Q: What chemical problem does this site on the SDR family NAD(P)-dependent oxidoreductase from the Terrabacteria group pose?

A: A binder must satisfy the backbone of an exposed strand and cover greasy side chains, while accommodating charged helix residues and an arginine-rich loop.

Q: Here is the target: MQERKVCLITGGGKALLKDGKPGAIGYGIAHVFAAEGYNLVITGRNVKKLESAKEELESLYGIEVLPLQGDVAAGNDNEETVRAVIESAISRFGRLDVLINNARPRLRAFH

And the starting minibinder, 84 residues long: DGEVIDEVELDDGTVLRVRANKTLINFLRKMSDEEIDEFLEEILSEVSYFLKEMKEKGINAPIYLVMPSPEEGELFVIRITIVQ

How much is measured?

A: Nothing: every structure and binding outcome here is a computed prediction.

Q: The first round swaps binder residues as F27L/E38D/K57L. On the target, F27 touches F110, E38 grazes R108, and K57 meets I86 and E87. Does it hurt or help?

A: It hurts predicted binding, so the start remains the current lead. Both leucines keep the old partners, but binder F50 loses target I86. The contacts don't reveal which swap is responsible.

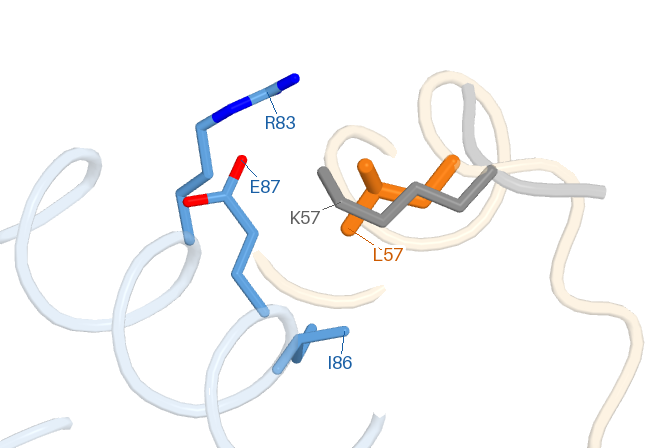
K57L beside target R83, I86 and E87, with the old side chain gray, the new orange and target residues blue. Dashes in these pictures mark polar contacts in a single prediction; the text follows the consensus of the predictions, so the two can differ.

Q: Next is F27L/Y49R/P62W. F27 touches target F110, Y49 lies against target N78, E79 and V82, and P62 hydrogen-bonds to the backbone of target L99. Does this qualify as an improvement?

A: It doesn't; predicted binding falls sharply. No reliable pose emerges, though tryptophan might disturb the approach to the target strand.

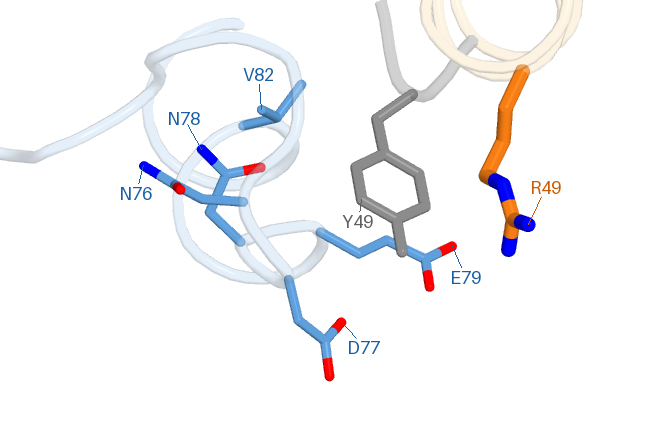
Y49R laid onto the earlier pose, near target N78, E79 and V82.

Q: Is K57R/Y64I/L65T a weaker or stronger partner? K57 meets target I86 and E87. Y64 covers target V98 and I100 and pairs with that strand's backbone, while L65 touches target N101.

A: Much weaker, the prediction suggests. The binder shifts, and its R57 keeps the old contacts while I64 and T65 have no stable ones. Lost strand pairing is the likely cost.

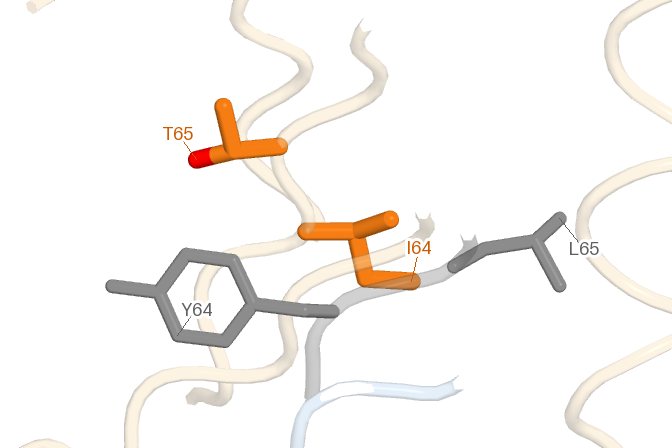
Y64I/L65T with the old binder laid onto the new pose and no target residue near enough to draw.

Q: What is your estimate for M31K/M54F/V83I? M54 only grazes target L99, and M31 and V83 make no lasting contact.

A: It likely improves binding, as modelled, and becomes the current lead. F54 nestles against target L96 and L99, while K31 and I83 stay unengaged. The ring plausibly fills hydrophobic space better than methionine, though its effect isn't isolated.

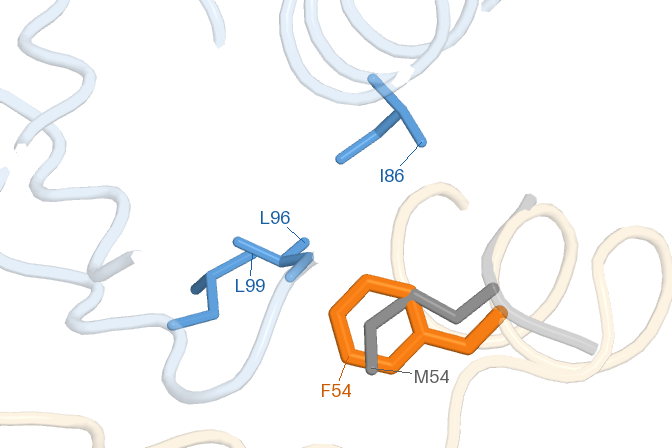
M54F among target I86, L96 and L99.

Q: Does F39I/E46D/Y49G hurt or help that lead? There, F39 touches target F110, E46 touches target A74 and P105, and Y49 covers target N78, E79 and V82.

A: Neither, by prediction, so the lead stands. I39 keeps target F110, and D46 gains a salt bridge to target R104 and a hydrogen bond to target N101. G49 merely brushes target V82, so gains and losses may cancel.

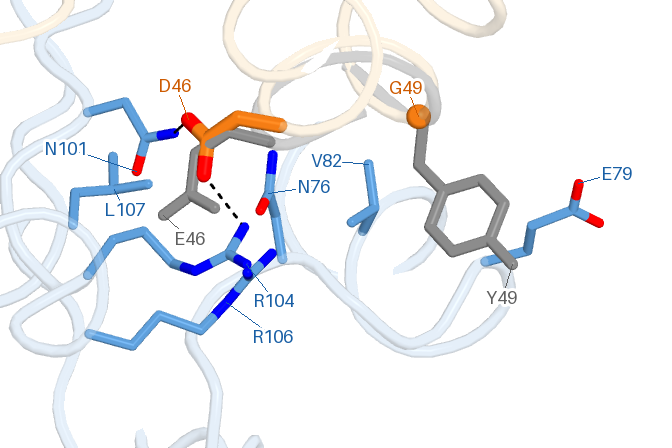
E46D/Y49G with target E79, V82, N101 and R104.

Q: Does E46D/E53Q/Y64I qualify as an improvement? E46 touches target A74 and P105, E53 lies on target I86 and salt-bridges target R83, and Y64 covers target V98 and I100.

A: It qualifies; predicted binding rises, and these swaps join the current lead. D46 salt-bridges target R104. Q53 gives up its salt bridge but keeps its packing, and I64 preserves both packing and strand pairing. The shorter acid may suit the arginine loop, though all three swaps could contribute.

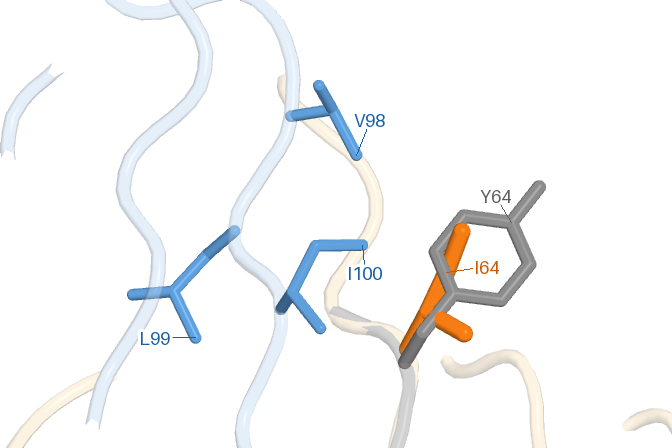
Y64I against target V98, L99 and I100.

Q: Is E42H/D46G/I64R weaker or stronger? Both acids salt-bridge target R104, E42 also bonds to the backbone of target R108 and A109, and I64 covers target V98 and I100.

A: Weaker, it appears from the model. Both salt bridges vanish, with H42 touching target R106 instead. R64 keeps the strand pairing but loses target V98. Removing negative charge beside the arginines is a likely cost.

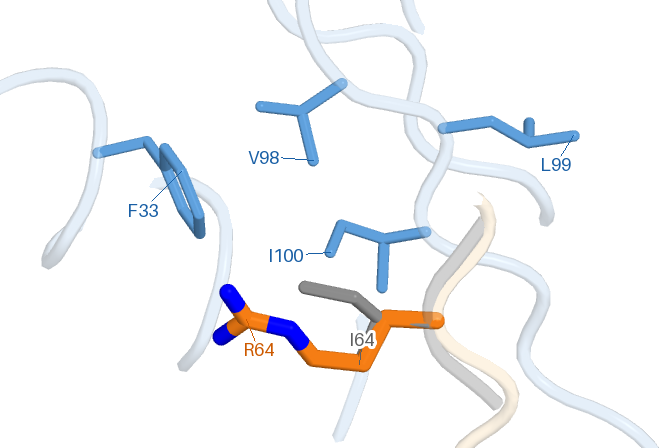
I64R near target F33, V98, L99 and I100.

Q: How would you rate E7D/K57R/L65T? E7 has no regular partner, K57 touches target I86, and L65 touches target N101.

A: It is expected to impair binding severely, and no dependable pose is found. K57R and L65T also appeared together in the third round, casting suspicion on the pair without separating them.

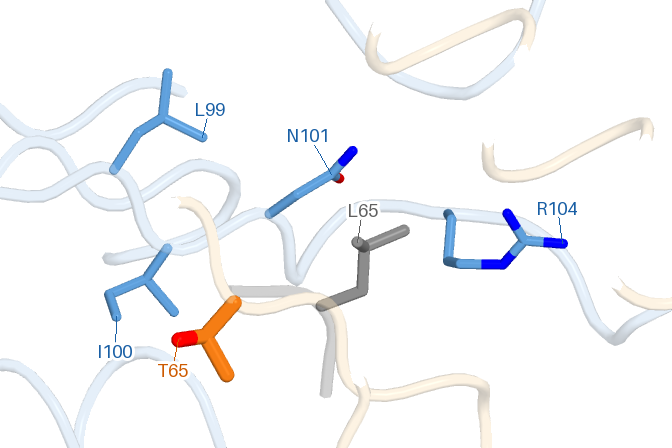
L65T laid onto the earlier pose, near target L99, N101 and R104.

Q: Does D46N/L65Q/M67E hurt or help? D46 pairs with target R104, L65 meets target N101, and M67 rests on target R104 and L107.

A: It hurts badly in the prediction, leaving the placement uncertain. Asparagine removes the salt bridge's charge, and polar replacements may spoil packing around the binder's third strand.

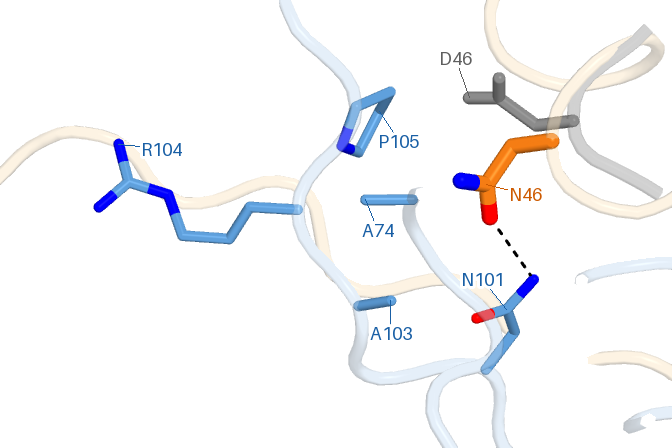
D46N near target A74, N101 and R104.

Q: Is F27N/Y49R/A61D worth keeping? F27 touches target F110, Y49 lies along target N78, E79 and V82, and A61 meets target D97 and V98.

A: It isn't; computed binding drops steeply. The binder moves, and none of the new residues holds a contact. An acid beside target D97 may be repelled, and asparagine is a poor match for a phenyl ring.

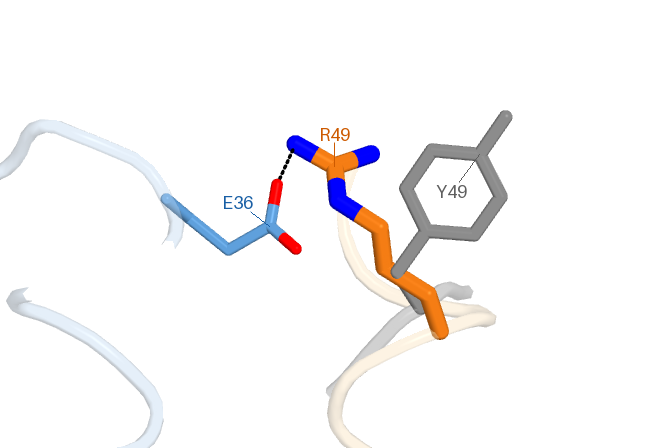
Y49R with the old binder laid onto the new pose, near target E36.

Q: Is F39L/I43F/V66I weaker or stronger? F39 covers target L107 and F110, I43 grazes target R104 and L107, and V66 touches target I29 while pairing with target N101.

A: Far weaker, as predicted. I66 keeps its contacts, but L39 and F43 make no lasting ones, and binder L28 loses target F110. Extra bulk at binder position 43 or 66 might unsettle the fit against the target loop.

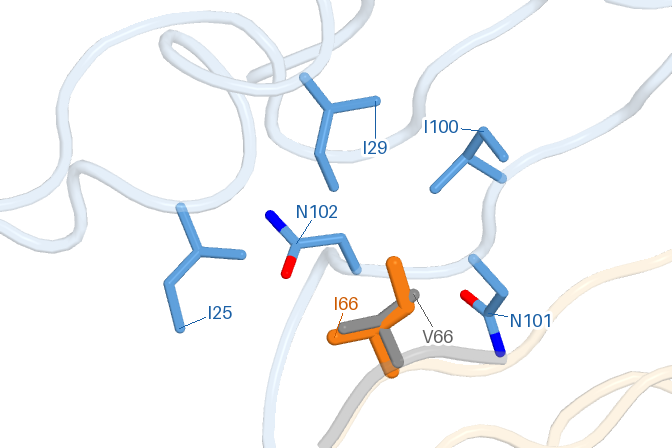
V66I beside target I25, I29 and N101.

Q: Estimate F27L/F39L/K57A. Both phenylalanines touch target F110, F39 also meets target L107, and K57 touches target I86.

A: It likely maintains predicted binding, and the lead is unchanged. Both leucines still reach target F110, while A57 loses contact. Apparently aliphatic side chains can serve here, and the lysine is dispensable in this combination.

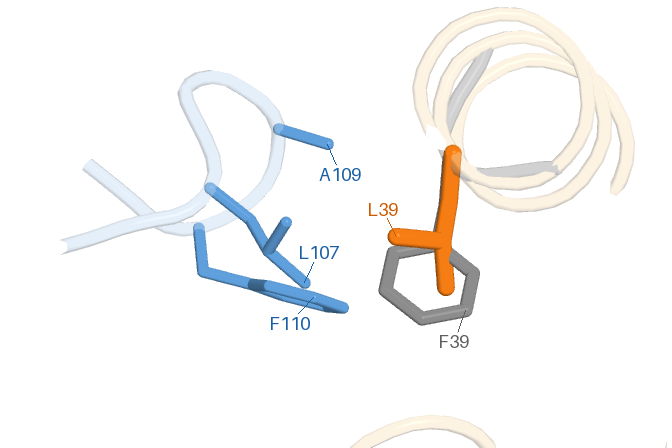
F39L with target L107, A109 and F110.

Q: Does F39V/I63F/M67Q hurt or help? F39 covers target L107 and F110, I63 touches target L99, and M67 meets target R104 and L107.

A: It hurts modelled binding greatly, despite new contacts. F63 adds target N101 and Q67 bonds to the backbone of target L107, while V39 loses that leucine and binder F50 loses target I86. The contacts don't explain so large a drop.

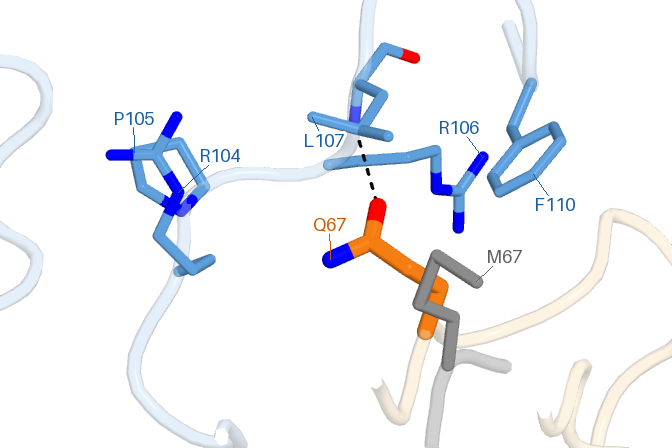
M67Q among target R104, R106, L107 and F110.

Q: Does F50L/E56Q/I64M qualify as a gain? F50 sits among target V72, V82, I86 and L99, E56 has no stable partner, and I64 covers target V98 and I100.

A: It doesn't; predicted binding plunges, with no trustworthy pose. Leucine may underfill the hydrophobic pocket that the ring occupied, but the other swaps can't be excluded.

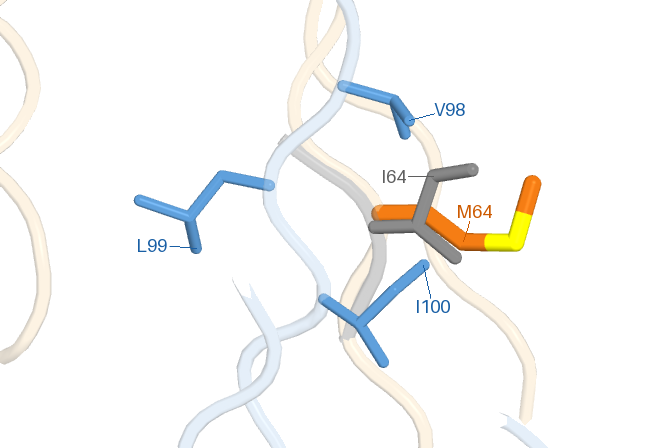
I64M laid onto the earlier pose, beside target V98, L99 and I100.

Q: Is E42K/I59A/I64M weaker or stronger? E42 salt-bridges target R104, I59 rests on target I90 and L96, and I64 covers target V98 and I100.

A: Much weaker, the computation suggests, and the binder finds no settled position. Lysine would face the target's arginines with a like charge, and alanine would leave greasy surface uncovered.

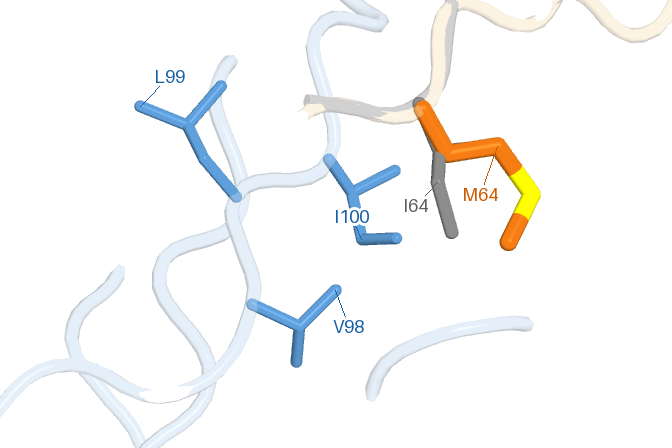
I64M superimposed on the earlier pose, with target V98, L99 and I100.

Q: What do you expect from E42R/I63K/F76M? E42 holds the target's arginine loop, I63 touches target L99, and F76 skims target L107.

A: It likely impairs binding heavily, with no credible pose predicted. Charge reversal at binder position 42 is again suspect, as is placing lysine against a leucine.

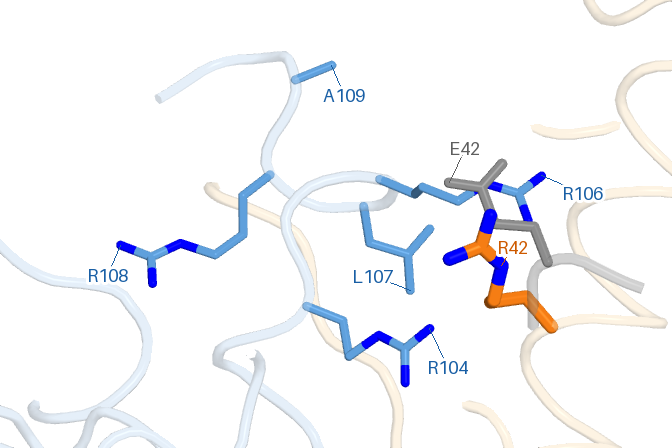
E42R near target R104, R106 and R108.

Q: Does F39W/Q53Y/L65T hurt or help? F39 covers target L107 and F110, Q53 lies on target R83 and I86, and L65 touches target N101.

A: It hurts, by prediction. In a shifted pose, Y53 adds target E87, but W39 and T65 disengage and binder E42 loses its bond to target R108. Tryptophan may be too large, or threonine may support the strand poorly.

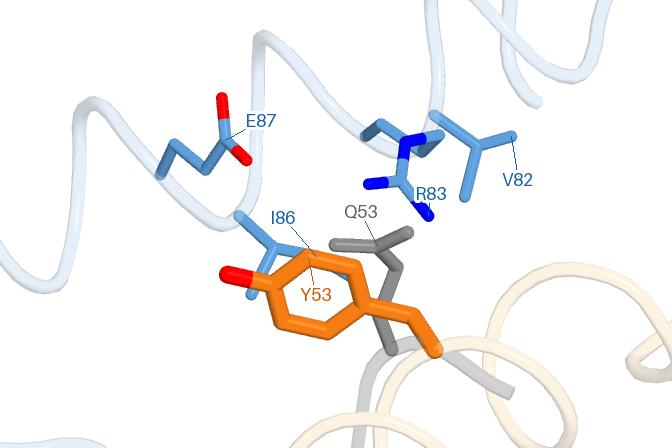
Q53Y beside target R83, I86 and E87.

Q: Would V47E/A61Y/F76I qualify for keeping? V47 skims target N101, A61 meets target D97 and V98, and F76 grazes target L107.

A: It wouldn't; expected binding is far lower. Without a reliable pose the cause is unclear, though tyrosine might crowd the target strand or glutamate might bury a charge.

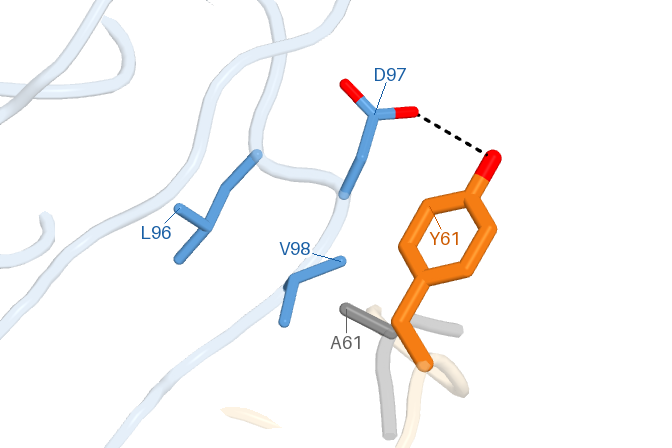
A61Y near target L96, D97 and V98.

Q: Is E38S/E42P/Y49A weaker or stronger? E38 brushes target A109, E42 holds target R104 and the nearby loop backbone, and Y49 bonds to target N76 while covering target N78, E79 and V82.

A: Far weaker, it appears from the prediction. The pose changes, with S38 free, P42 just grazing target R106, and A49 retaining target E79 and V82. Binder D46 loses its salt bridge and binder V66 its backbone pairing. Proline probably distorts the second helix as well as removing an acid.

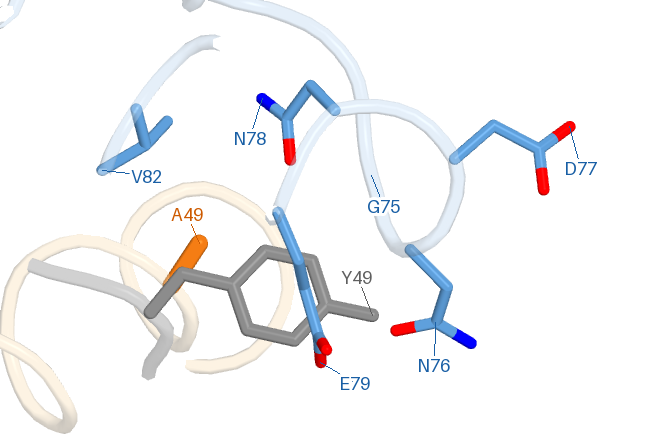
Y49A near target N76, N78, E79 and V82.

Q: Which design comes out best overall?

A: The sixth round's, which carries M31K/E46D/E53Q/M54F/Y64I/V83I. It is predicted to bind far better than the start, with a confidently modelled interface.

Its sequence is: DGEVIDEVELDDGTVLRVRANKTLINFLRKKSDEEIDEFLEEILSDVSYFLKQFKEKGINAPIILVMPSPEEGELFVIRITIIQ

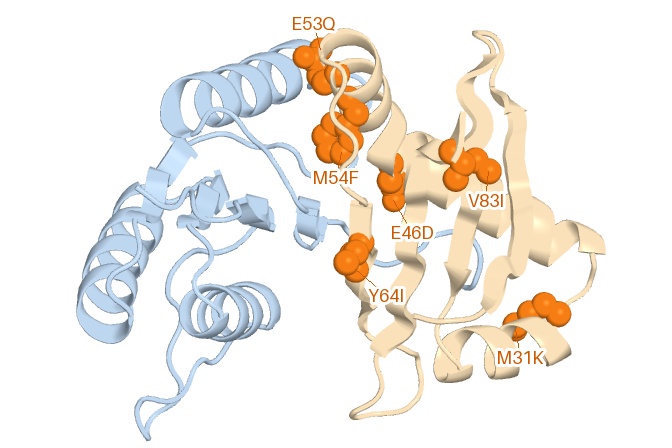
The final complex, with the target pale blue, the binder pale orange and side chains that differ from the start as orange spheres.

Q: So what does this target want from a binder?

A: The swaps came in groups, so individual roles are inferred. The predictions favor backbone pairing from binder P62, I64 and V66 to target L99 and N101, with hydrophobic residues at binder positions 63, 65 and 67 and a small one at 61. They favor large nonpolar side chains, as in binder F50, F54 and I59, over the patch formed by target V82, I86, I90, L96 and L99.

At the target's arginine loop, they favor acids at binder positions 42 and 46 facing target R104, and phenylalanine or leucine at binder positions 27 and 39 against target F110. Binder position 53 can do without its salt bridge.

They argue against positive charge or proline at binder position 42, arginine at 49, polar residues at 65 and 67, and added bulk at 43, 61 or 63. Extra contacts are no safe gain when the strand pairing or the grip on the loop gives way.